# Fitting a minibinder to ADP-ribose pyrophosphatase

A protein surface that mixes greasy side chains with positive charges poses an awkward chemical problem: a partner must cover the hydrocarbon without stranding the charges away from water. The site considered here, on an ADP-ribose pyrophosphatase from candidate-phyla bacteria, has leucines and isoleucines among many lysines and arginines, beside an exposed strand edge.

Target sequence: MKTPEKLLSRRLGYKGKNITVFRDIISLKGRKLKRDLITHPGSAVILPILDLKNKTIILIRQYRYAAKMYMIEAPAGTRDKGESTLACAKREIMEETGYKARRFKKIVNFYPTPGVMNENMDVYIATGLTPAVKKPDWDEDIEVIEITLDKALNLIEKGKIRDAKTITSLLMLERLLNSKGKKPHL

Starting binder, 69 residues: DDEDDDEAELLLYLIMLDDDGDEDGEYGLVFDDDEDPAAARAELIEEARELAERLDSEEAAYYKSKLDR

The predicted pose of the binder on its target:
């Protein structure tokens, strides 16, 4: 097995609540290079499907400090220590949307930003939704949006959905729907 | 129209029920903890079969064959 970059030393640069930043010195082809690395516990992303017939999904709108704007996103959250992404998905859908789901299906796994951090995301579609939360107190920070898949895809085209995990998840679902609809006798 | 909506809904069932190429079971369908997985899966298959019957006879036969796997 060939590992092109081998760790020589690691220094802690910053340890925050959800991320840790390291300064690594690595060996590549006999030469030393610096790599800055942000580590992250990993995330679950959920596409809750409220109405299968009309393909109505649930998204959320929340303020993102790093981007200084409100963003429309698939519900998502960071894994707690020892938590699987499935357990995380079950917890986060309830916390962010007020729904629980009877069924979860993982549809894609990806790294959003592998050039700088190792965050890894599992995406689930969730069906069999039932309400689990009454309005309104926690709603003040997160707005729940019911929207059809077609309208959500149009918002991507119009530059109104700009969050990468959300775009990836919506496009992957669209791709799956198209591939399952193909019949062998064109 | 209603037939296009029924086919779209059926495709979601097929995505949920699909375990082709999932050799490690990592992408398997998972049910809520208080359900019997075999019974819940059978119920989902029956719902999908009922939707398939709303399509024309050629489409119905195609999708029913997919569900019988």
């Amino acid at each position: 097995m060939k590992t092109p970059e081998k760790l020589l030393s690691r220094r802690l640069g910053y340890k925050g609540k959800n991320i840790t930043v390291f300064r690594d010195i690595i060996s590549l082809k006999g030469r030393k290079l610096k790599r800055d690395l942000i580590t992250h516990p990993g995330s679950a992303v959920i596409l809750p499907i409220l109405d299968l017939k009309n393909k109505t999904i649930i998204l959320i709108r929340q303020y993102r400090y790093a981007a200084k704007m409100y963003m429309i996103e698939a519900p998502a959250g960071t894994r707690d220590k020892g938590e699987s992404t499935l357990a995380c998905a079950k917890r986060e859908i309830m916390e962010e949307t007020g729904y629980k789901a009877r069924r979860f299906k993982k549809i894609v796994n990806f790294y959003p930003t592998p050039g700088v951090m190792n965050e890894n995301m599992d995406v689930y579609i969730a069906t069999g939704l039932t309400p689990a939360v009454k309005k309104p107190d926690w709603d003040e920070d997160i707005e729940v949006i019911e929207i059809t898949l077609d309208k959500a895809l149009n918002l991507i085209e119009k530059g109104k959905i700009r969050d990468a995990k959300t775009i990836t998840s919506l496009l992957m679902l669209e791709r799956l729907l198209n591939s399952k609809g193909k019949k062998p006798h064109l | 129209d209603d037939e296009d909506d029924d086919e779209a809904e059926l495709l979601l069932y097929l995505i949920m029920l699909d375990d082709d190429g999932d050799e490690d079971g990592e992408y398997g369908l998972v049910f809520d903890d208080d359900e019997d997985p075999a019974a819940a899966r059978a119920e989902l298959i029956e719902e999908a079969r009922e939707l398939a019957e709303r399509l024309d006879s050629e489409e119905a036969a195609y999708y029913k064959s997919k569900l019988d796997r």

The binder meets this surface with its first helix, a long loop and parts of two further helices. Each round makes substitutions in the parent sequence, the best design so far. All structures and binding outcomes here are predictions, with no experimental measurement behind them.

## Round 1: F31W

Phe31, in the binder's long loop, lies against target Arg103. The predicted binding call for F31W is a loss. Tryptophan rests on the same arginine and finds no additional partner. Its larger ring may fit less comfortably, but the contacts do not explain the decline.

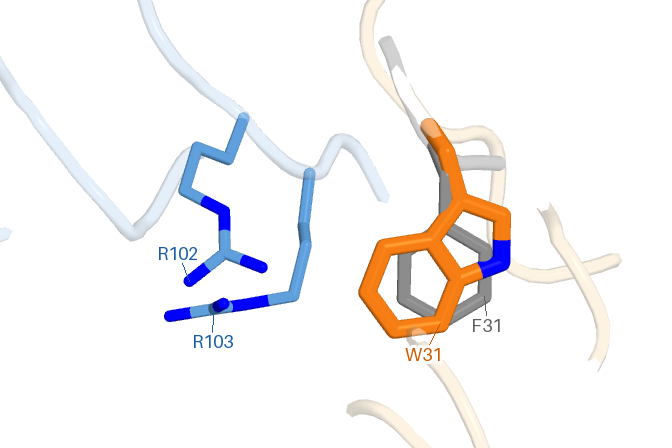
F31W beside target Arg102 and Arg103, with the old side chain gray, the new one orange and target residues blue. Here and below, any dashes link polar atoms that lie close in one sampled model; the discussion ignores those that don't recur across predictions.

## Round 2: E35D

Binder Glu35, also in the loop, forms a salt bridge with target Arg102. Placed in the parent sequence, E35D leaves predicted binding about where it was. Aspartate keeps the bridge and packs against the arginine, suggesting that either acid can reach it. Glu35 stays.

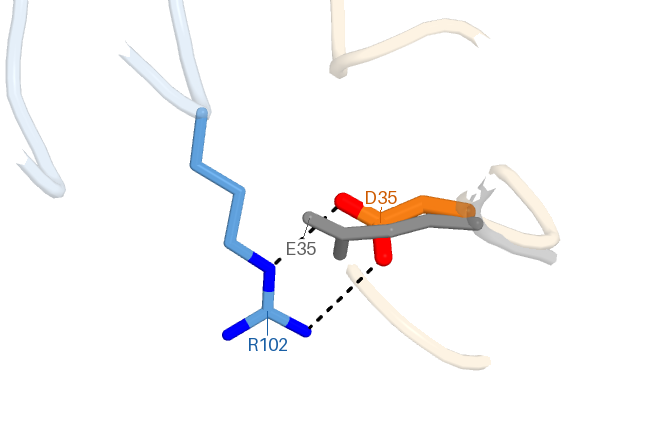
E35D with target Arg102.

## Round 3: L12I

Leu12, on the binder's first helix, touches a hydrophobic patch formed by target Ile49, Leu52 and Leu177. L12I probably binds more tightly than the parent sequence, according to the prediction. Isoleucine keeps Ile49 and Leu52 but gives up Leu177, while binder Glu35 now packs against target Arg102. Branching nearer the backbone may suit the patch better, since the gain comes without wider contact at this position. L12I is carried forward.

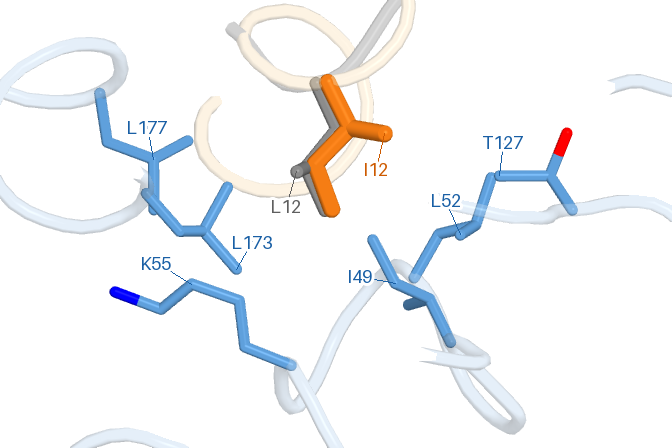
L12I among target Ile49, Leu52, Leu173 and Leu177.

## Round 4: D5Q/E9W

On the first helix, binder Asp5 touches target Lys53, and Glu9 touches both Leu52 and Lys53. Due to D5Q/E9W, the predicted interaction is severely undermined. No reliable bound arrangement emerges. Removing acids beside a lysine while adding a bulky ring could spoil both charge and fit, though neither substitution can be blamed individually.

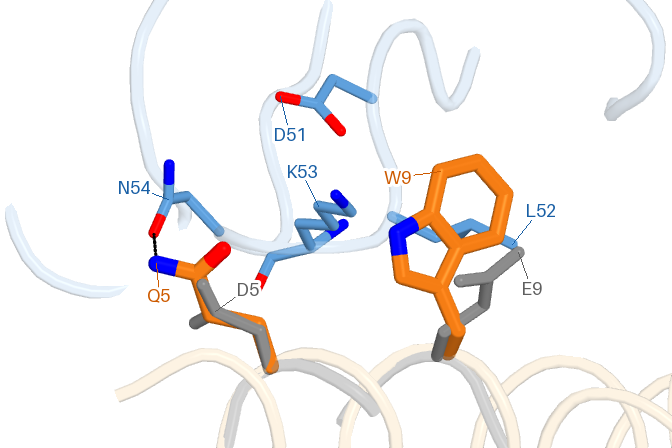
D5Q/E9W near target Leu52 and Lys53.

## Round 5: I15W/M16Y/E59D

Binder Ile15 contacts target Leu176 and Leu177, while neighboring Met16 lies across target Arg103, Lys105, Ile125 and Thr127. Glu59, on the binder's third helix, pairs with target Lys183. If I15W/M16Y/E59D is made, predicted binding is likely to be poorer.

Trp15 leaves Leu177 and spreads toward target Lys105, Lys106, Ile107 and Ile125. Tyr16 hydrogen-bonds to Thr127 and nearby target backbone, and Asp59 keeps the salt bridge. However, binder Ile12 loses target Ile49, and binder Leu11 and Leu14 lose target Lys180. The rings may displace the helix, trading established packing for their own new contacts.

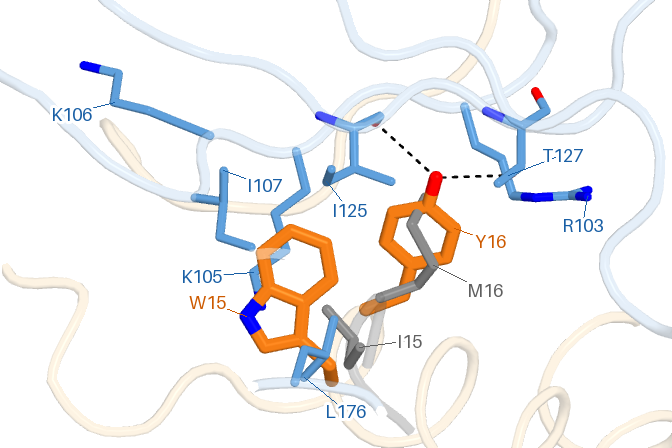
M16Y and I15W with target Lys105, Ile107, Ile125, Thr127 and Leu176.

## Round 6: M16D

Binder Met16 covers target Ile125 and Thr127 and reaches Arg103 and Lys105. Owing to M16D, the modelled complex weakens sharply. The binder has no convincing placement. Despite the positive charges nearby, a short carboxylate probably cannot replace methionine's nonpolar packing and is costly to shield from water.

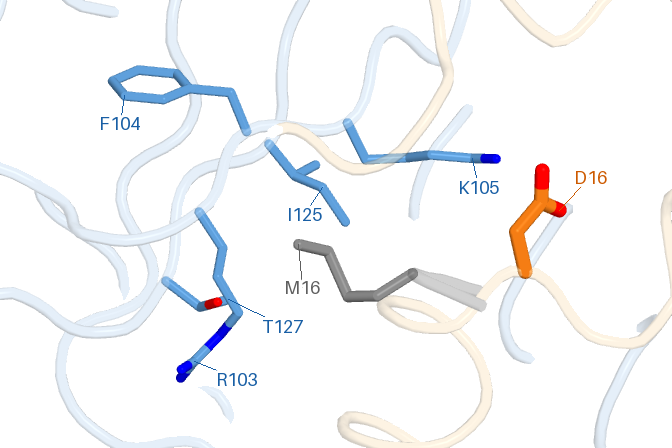
M16D, laid onto the earlier design's pose, near target Arg103, Lys105, Ile125 and Thr127.

## Round 7: L44A

Leu44, on the binder's second helix, rests against target Arg103. The predicted call for L44A is essentially no change. Alanine only grazes the arginine, but binder Glu47 forms a salt bridge with it, and binder Ile15 and Phe31 gain contacts with target Ile125 and Lys90, respectively. Either the leucine contributes little or these adjustments compensate. Leu44 stays.

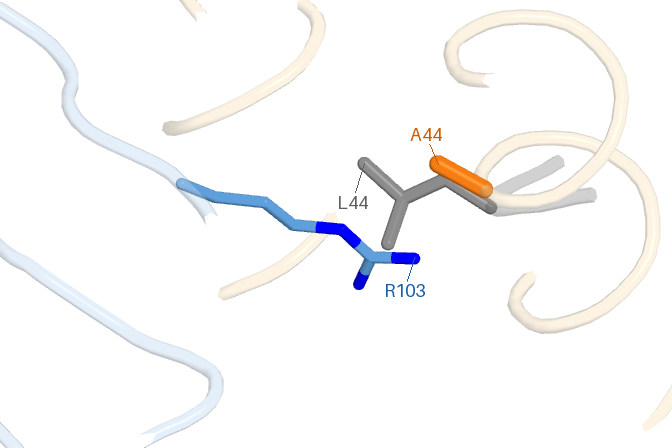
L44A with target Arg103.

## Round 8: M16W

This substitution again replaces binder Met16, which lies over target Ile125 and Thr127. In the parent sequence, M16W shifts predicted binding very unfavorably. No dependable pose is found. Hydrophobic character alone seems insufficient: the rigid double ring may be too wide for a space that holds flexible methionine and, in the design from round 5, tyrosine.

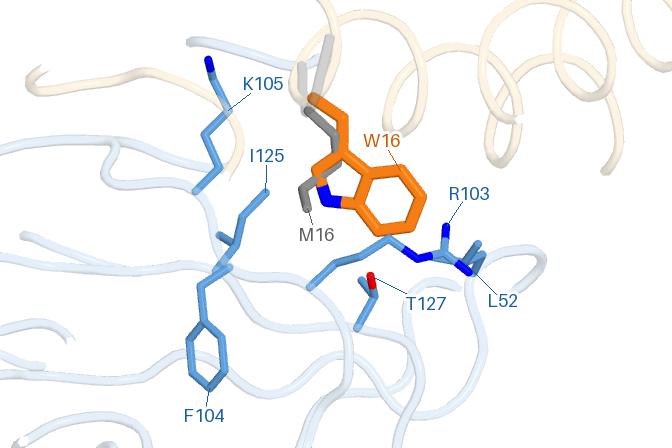
M16W near target Arg103, Lys105, Ile125 and Thr127.

## Round 9: L11I/L14I/E43R

Binder Leu11 touches target Leu177, Lys180 and Gly181, and binder Leu14 also touches Lys180. Glu43, on the second helix, forms a salt bridge with target Arg102. In predicted binding, L11I/L14I/E43R is probably indistinguishable from the parent sequence. Both isoleucines preserve the leucines' contacts, while Arg43 brings positive charge near target Arg102 and Arg103. That repulsion may be softened by water, or offset by the other substitutions. None is retained.

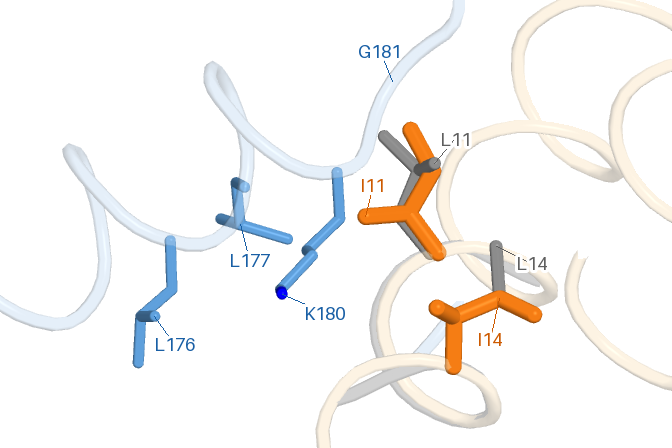
L11I and L14I beside target Leu176, Leu177, Lys180 and Gly181.

## Round 10: Y63W

Tyr63, on the binder's third helix, lies against target Lys183. Due to Y63W, the interaction is predicted to suffer. Tryptophan merely brushes target Lys180 and Lys183, and binder Leu14 loses its contact with Lys180. Binder Glu47 gains a salt bridge to target Arg103, apparently without making up the difference. The larger ring probably sits less well against the target's tail.

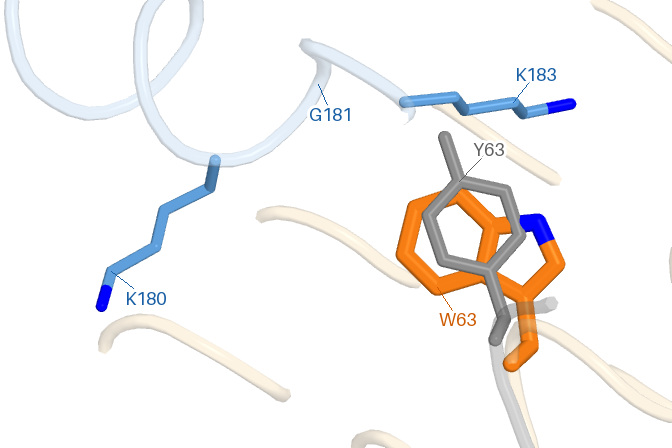
Y63W with target Lys180, Gly181 and Lys183.

## Round 11: E43R

Here the binder's Glu43, paired with target Arg102, is replaced on its own. If E43R is made, predicted binding is likely to be comparable. Arg43 has no consistent target partner, and binder Glu35 stops packing against Arg102. Together with round 9, this suggests that the Glu43 salt bridge is dispensable. The parent sequence is unchanged.

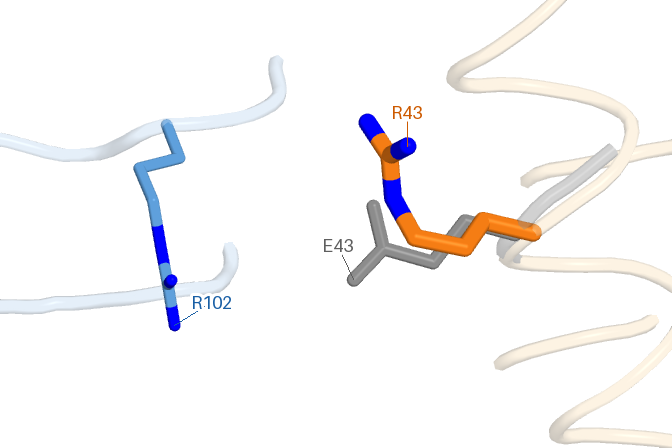
E43R near target Arg102.

## Round 12: E9D

Binder Glu9 lies along target Leu52 and Lys53. Owing to E9D, the complex is predicted to weaken greatly. Aspartate touches both residues and even adds a hydrogen bond to the Lys53 backbone, so the contacts do not account for the loss. Aspartate's lower helix propensity, or a charge held closer to the leucine, may contribute. Shortening an acid, tolerated at binder position 35, is not always a mild change.

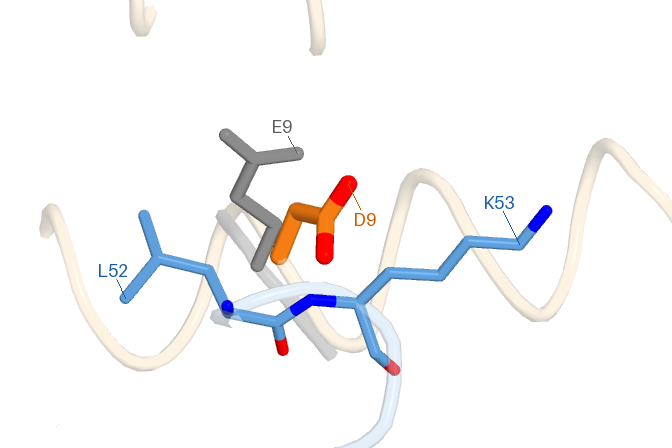
E9D with target Leu52 and Lys53.

## Round 13: I12Q/Y27F

Binder Ile12 contacts target Ile49 and Leu52. In the loop, binder Tyr27 covers target Lys106, Ile107 and Val108 and makes a backbone hydrogen bond with Lys105. The predicted call for I12Q/Y27F is a large loss. No credible docking remains. A polar amide in the hydrophobic patch is a plausible cause, but the loss of tyrosine's hydroxyl is not tested separately.

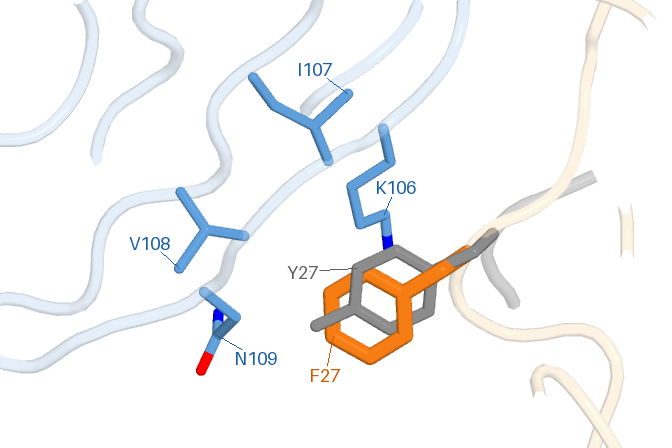
Y27F near target Lys106, Ile107, Val108 and Asn109.

## Round 14: D5E/E47R

Binder Asp5 touches target Lys53, whereas Glu47, on the second helix, has no regular target contact. Introduced into the parent sequence, D5E/E47R shifts predicted binding favorably. Glu5 still touches Lys53, now joined by binder Ala8, while binder Met16 loses target Ile125. Arg47 also lacks a regular partner on the target. Glutamate may steady the first helix, or arginine may help this acidic binder internally; their effects cannot be separated. Both are carried forward.

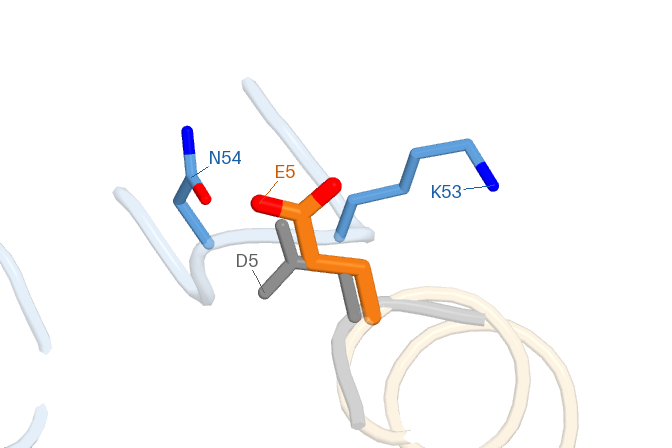
D5E with target Lys53 and Asn54.

## Round 15: E5D/E9R

Binder Glu5 touches target Lys53, and Glu9 now forms a salt bridge with that lysine while packing against it and Leu52. E5D/E9R is predicted to be much looser than the parent sequence. Asp5 gains a bridge to Lys53, while Arg9 keeps the packing but cannot pair with a positive charge. Charge reversal may contribute, although position 5 changes too, and round 12 shows that negative charge alone is insufficient at position 9.

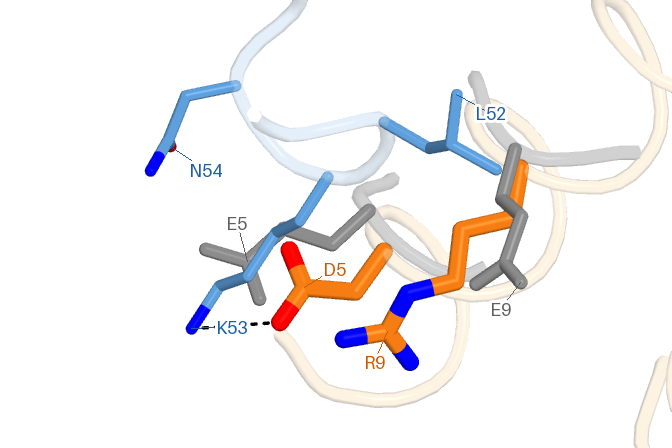
E5D/E9R beside target Leu52, Lys53 and Asn54.

## Round 16: M16L/Y27W/L29V

Binder Met16 now contacts target Arg103, Lys105 and Thr127. Binder Tyr27 covers target Lys106 through Val108, and Leu29 skims target Arg103 through Lys105. Due to M16L/Y27W/L29V, the modelled interaction is reinforced.

Leu16 exchanges Arg103 for target Ile125. Trp27 keeps the backbone hydrogen bond with Lys105 and extends to target Asn109, while Val29 remains marginal. The bridge from binder Glu43 to target Arg102 disappears. Compact packing at position 16 and broader coverage at 27 could both help, but neither is isolated. All three substitutions are carried forward.

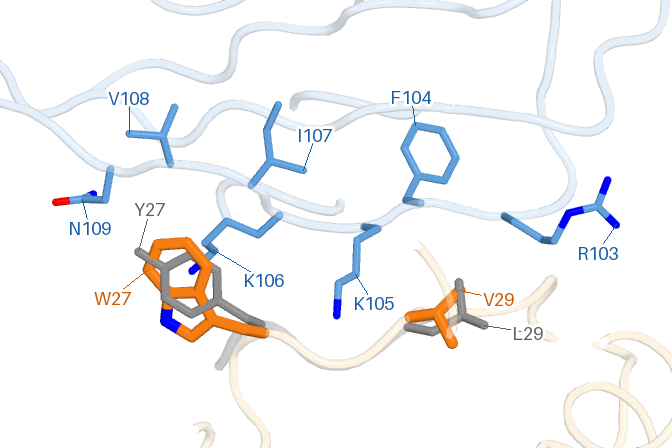
Y27W and L29V along target residues Arg103 through Asn109.

## Round 17: I15F/D33Q/Y62W

Binder Ile15 contacts target Leu176 and Leu177, Asp33 pairs with target Lys90, and Tyr62 rests on target Lys182. If I15F/D33Q/Y62W is made, binding is expected to be poorer.

Phe15 abandons Leu177 for target Lys105, Ile107 and Ile125. Gln33 loses the salt bridge, while Trp62 extends to target Lys183 and Pro184. As in round 5, binder Ile12 loses target Ile49 and binder Leu14 loses target Lys180. The repetition suggests that a ring at position 15 shifts the helix, though the missing bridge may also matter.

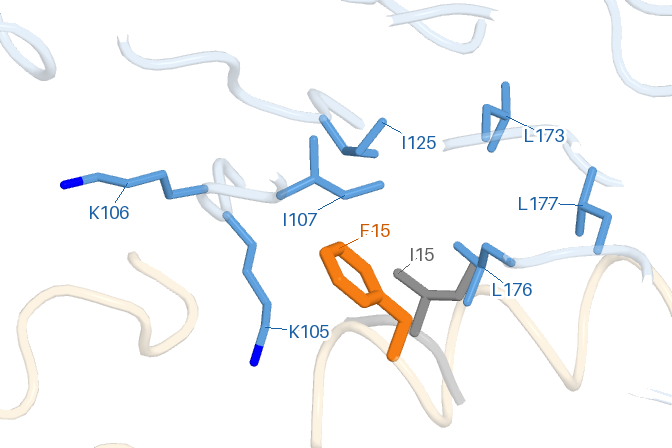
I15F among target Lys105, Ile107, Ile125, Leu176 and Leu177.

## The resulting design

The best design comes from round 16 and carries D5E/L12I/M16L/Y27W/L29V/E47R. It is predicted to bind far better than the starting design, with a confidently modelled interface.

Final sequence: DDEDEDEAELLIYLILLDDDGDEDGEWGVVFDDDEDPAAARAELIERARELAERLDSEEAAYYKSKLDR

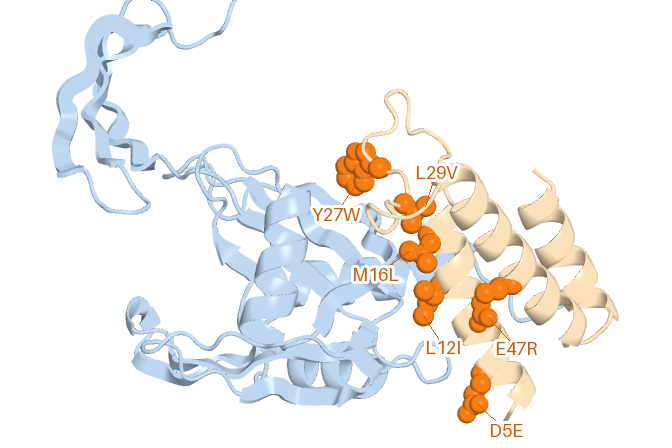
The whole final complex, with the target pale blue, the binder pale orange and side chains that differ from the start as orange spheres.

## What this target wants from a binder

The predictions favor medium-sized aliphatic side chains on the binder's first helix: Ile12 against target Ile49 and Leu52, Ile15 against target Leu176 and Leu177, and Leu16 over target Ile125 and Thr127. Leucine or isoleucine appears acceptable at positions 11 and 14. Near target Lys53, the favored design has glutamates at binder positions 5 and 9, with the stronger evidence at 9.

Along the target's strand, binder Trp27 offers a broad aromatic face, while Val30 and Asp32 form backbone hydrogen bonds with target Phe104 and Arg102. Phenylalanine at binder position 31 and tyrosine at 63 are favored over tryptophan. Binder position 35 accepts either acid, and positions 43 and 44 appear forgiving.

The predictions argue against aspartate at binder position 9 and against aspartate or tryptophan at 16. Less certainly, since these come only in combinations, they discourage tryptophan or arginine at 9, glutamine at 12 and aromatic rings at 15. Overall, they favor side chains that match the local shape over those that simply touch more of the target.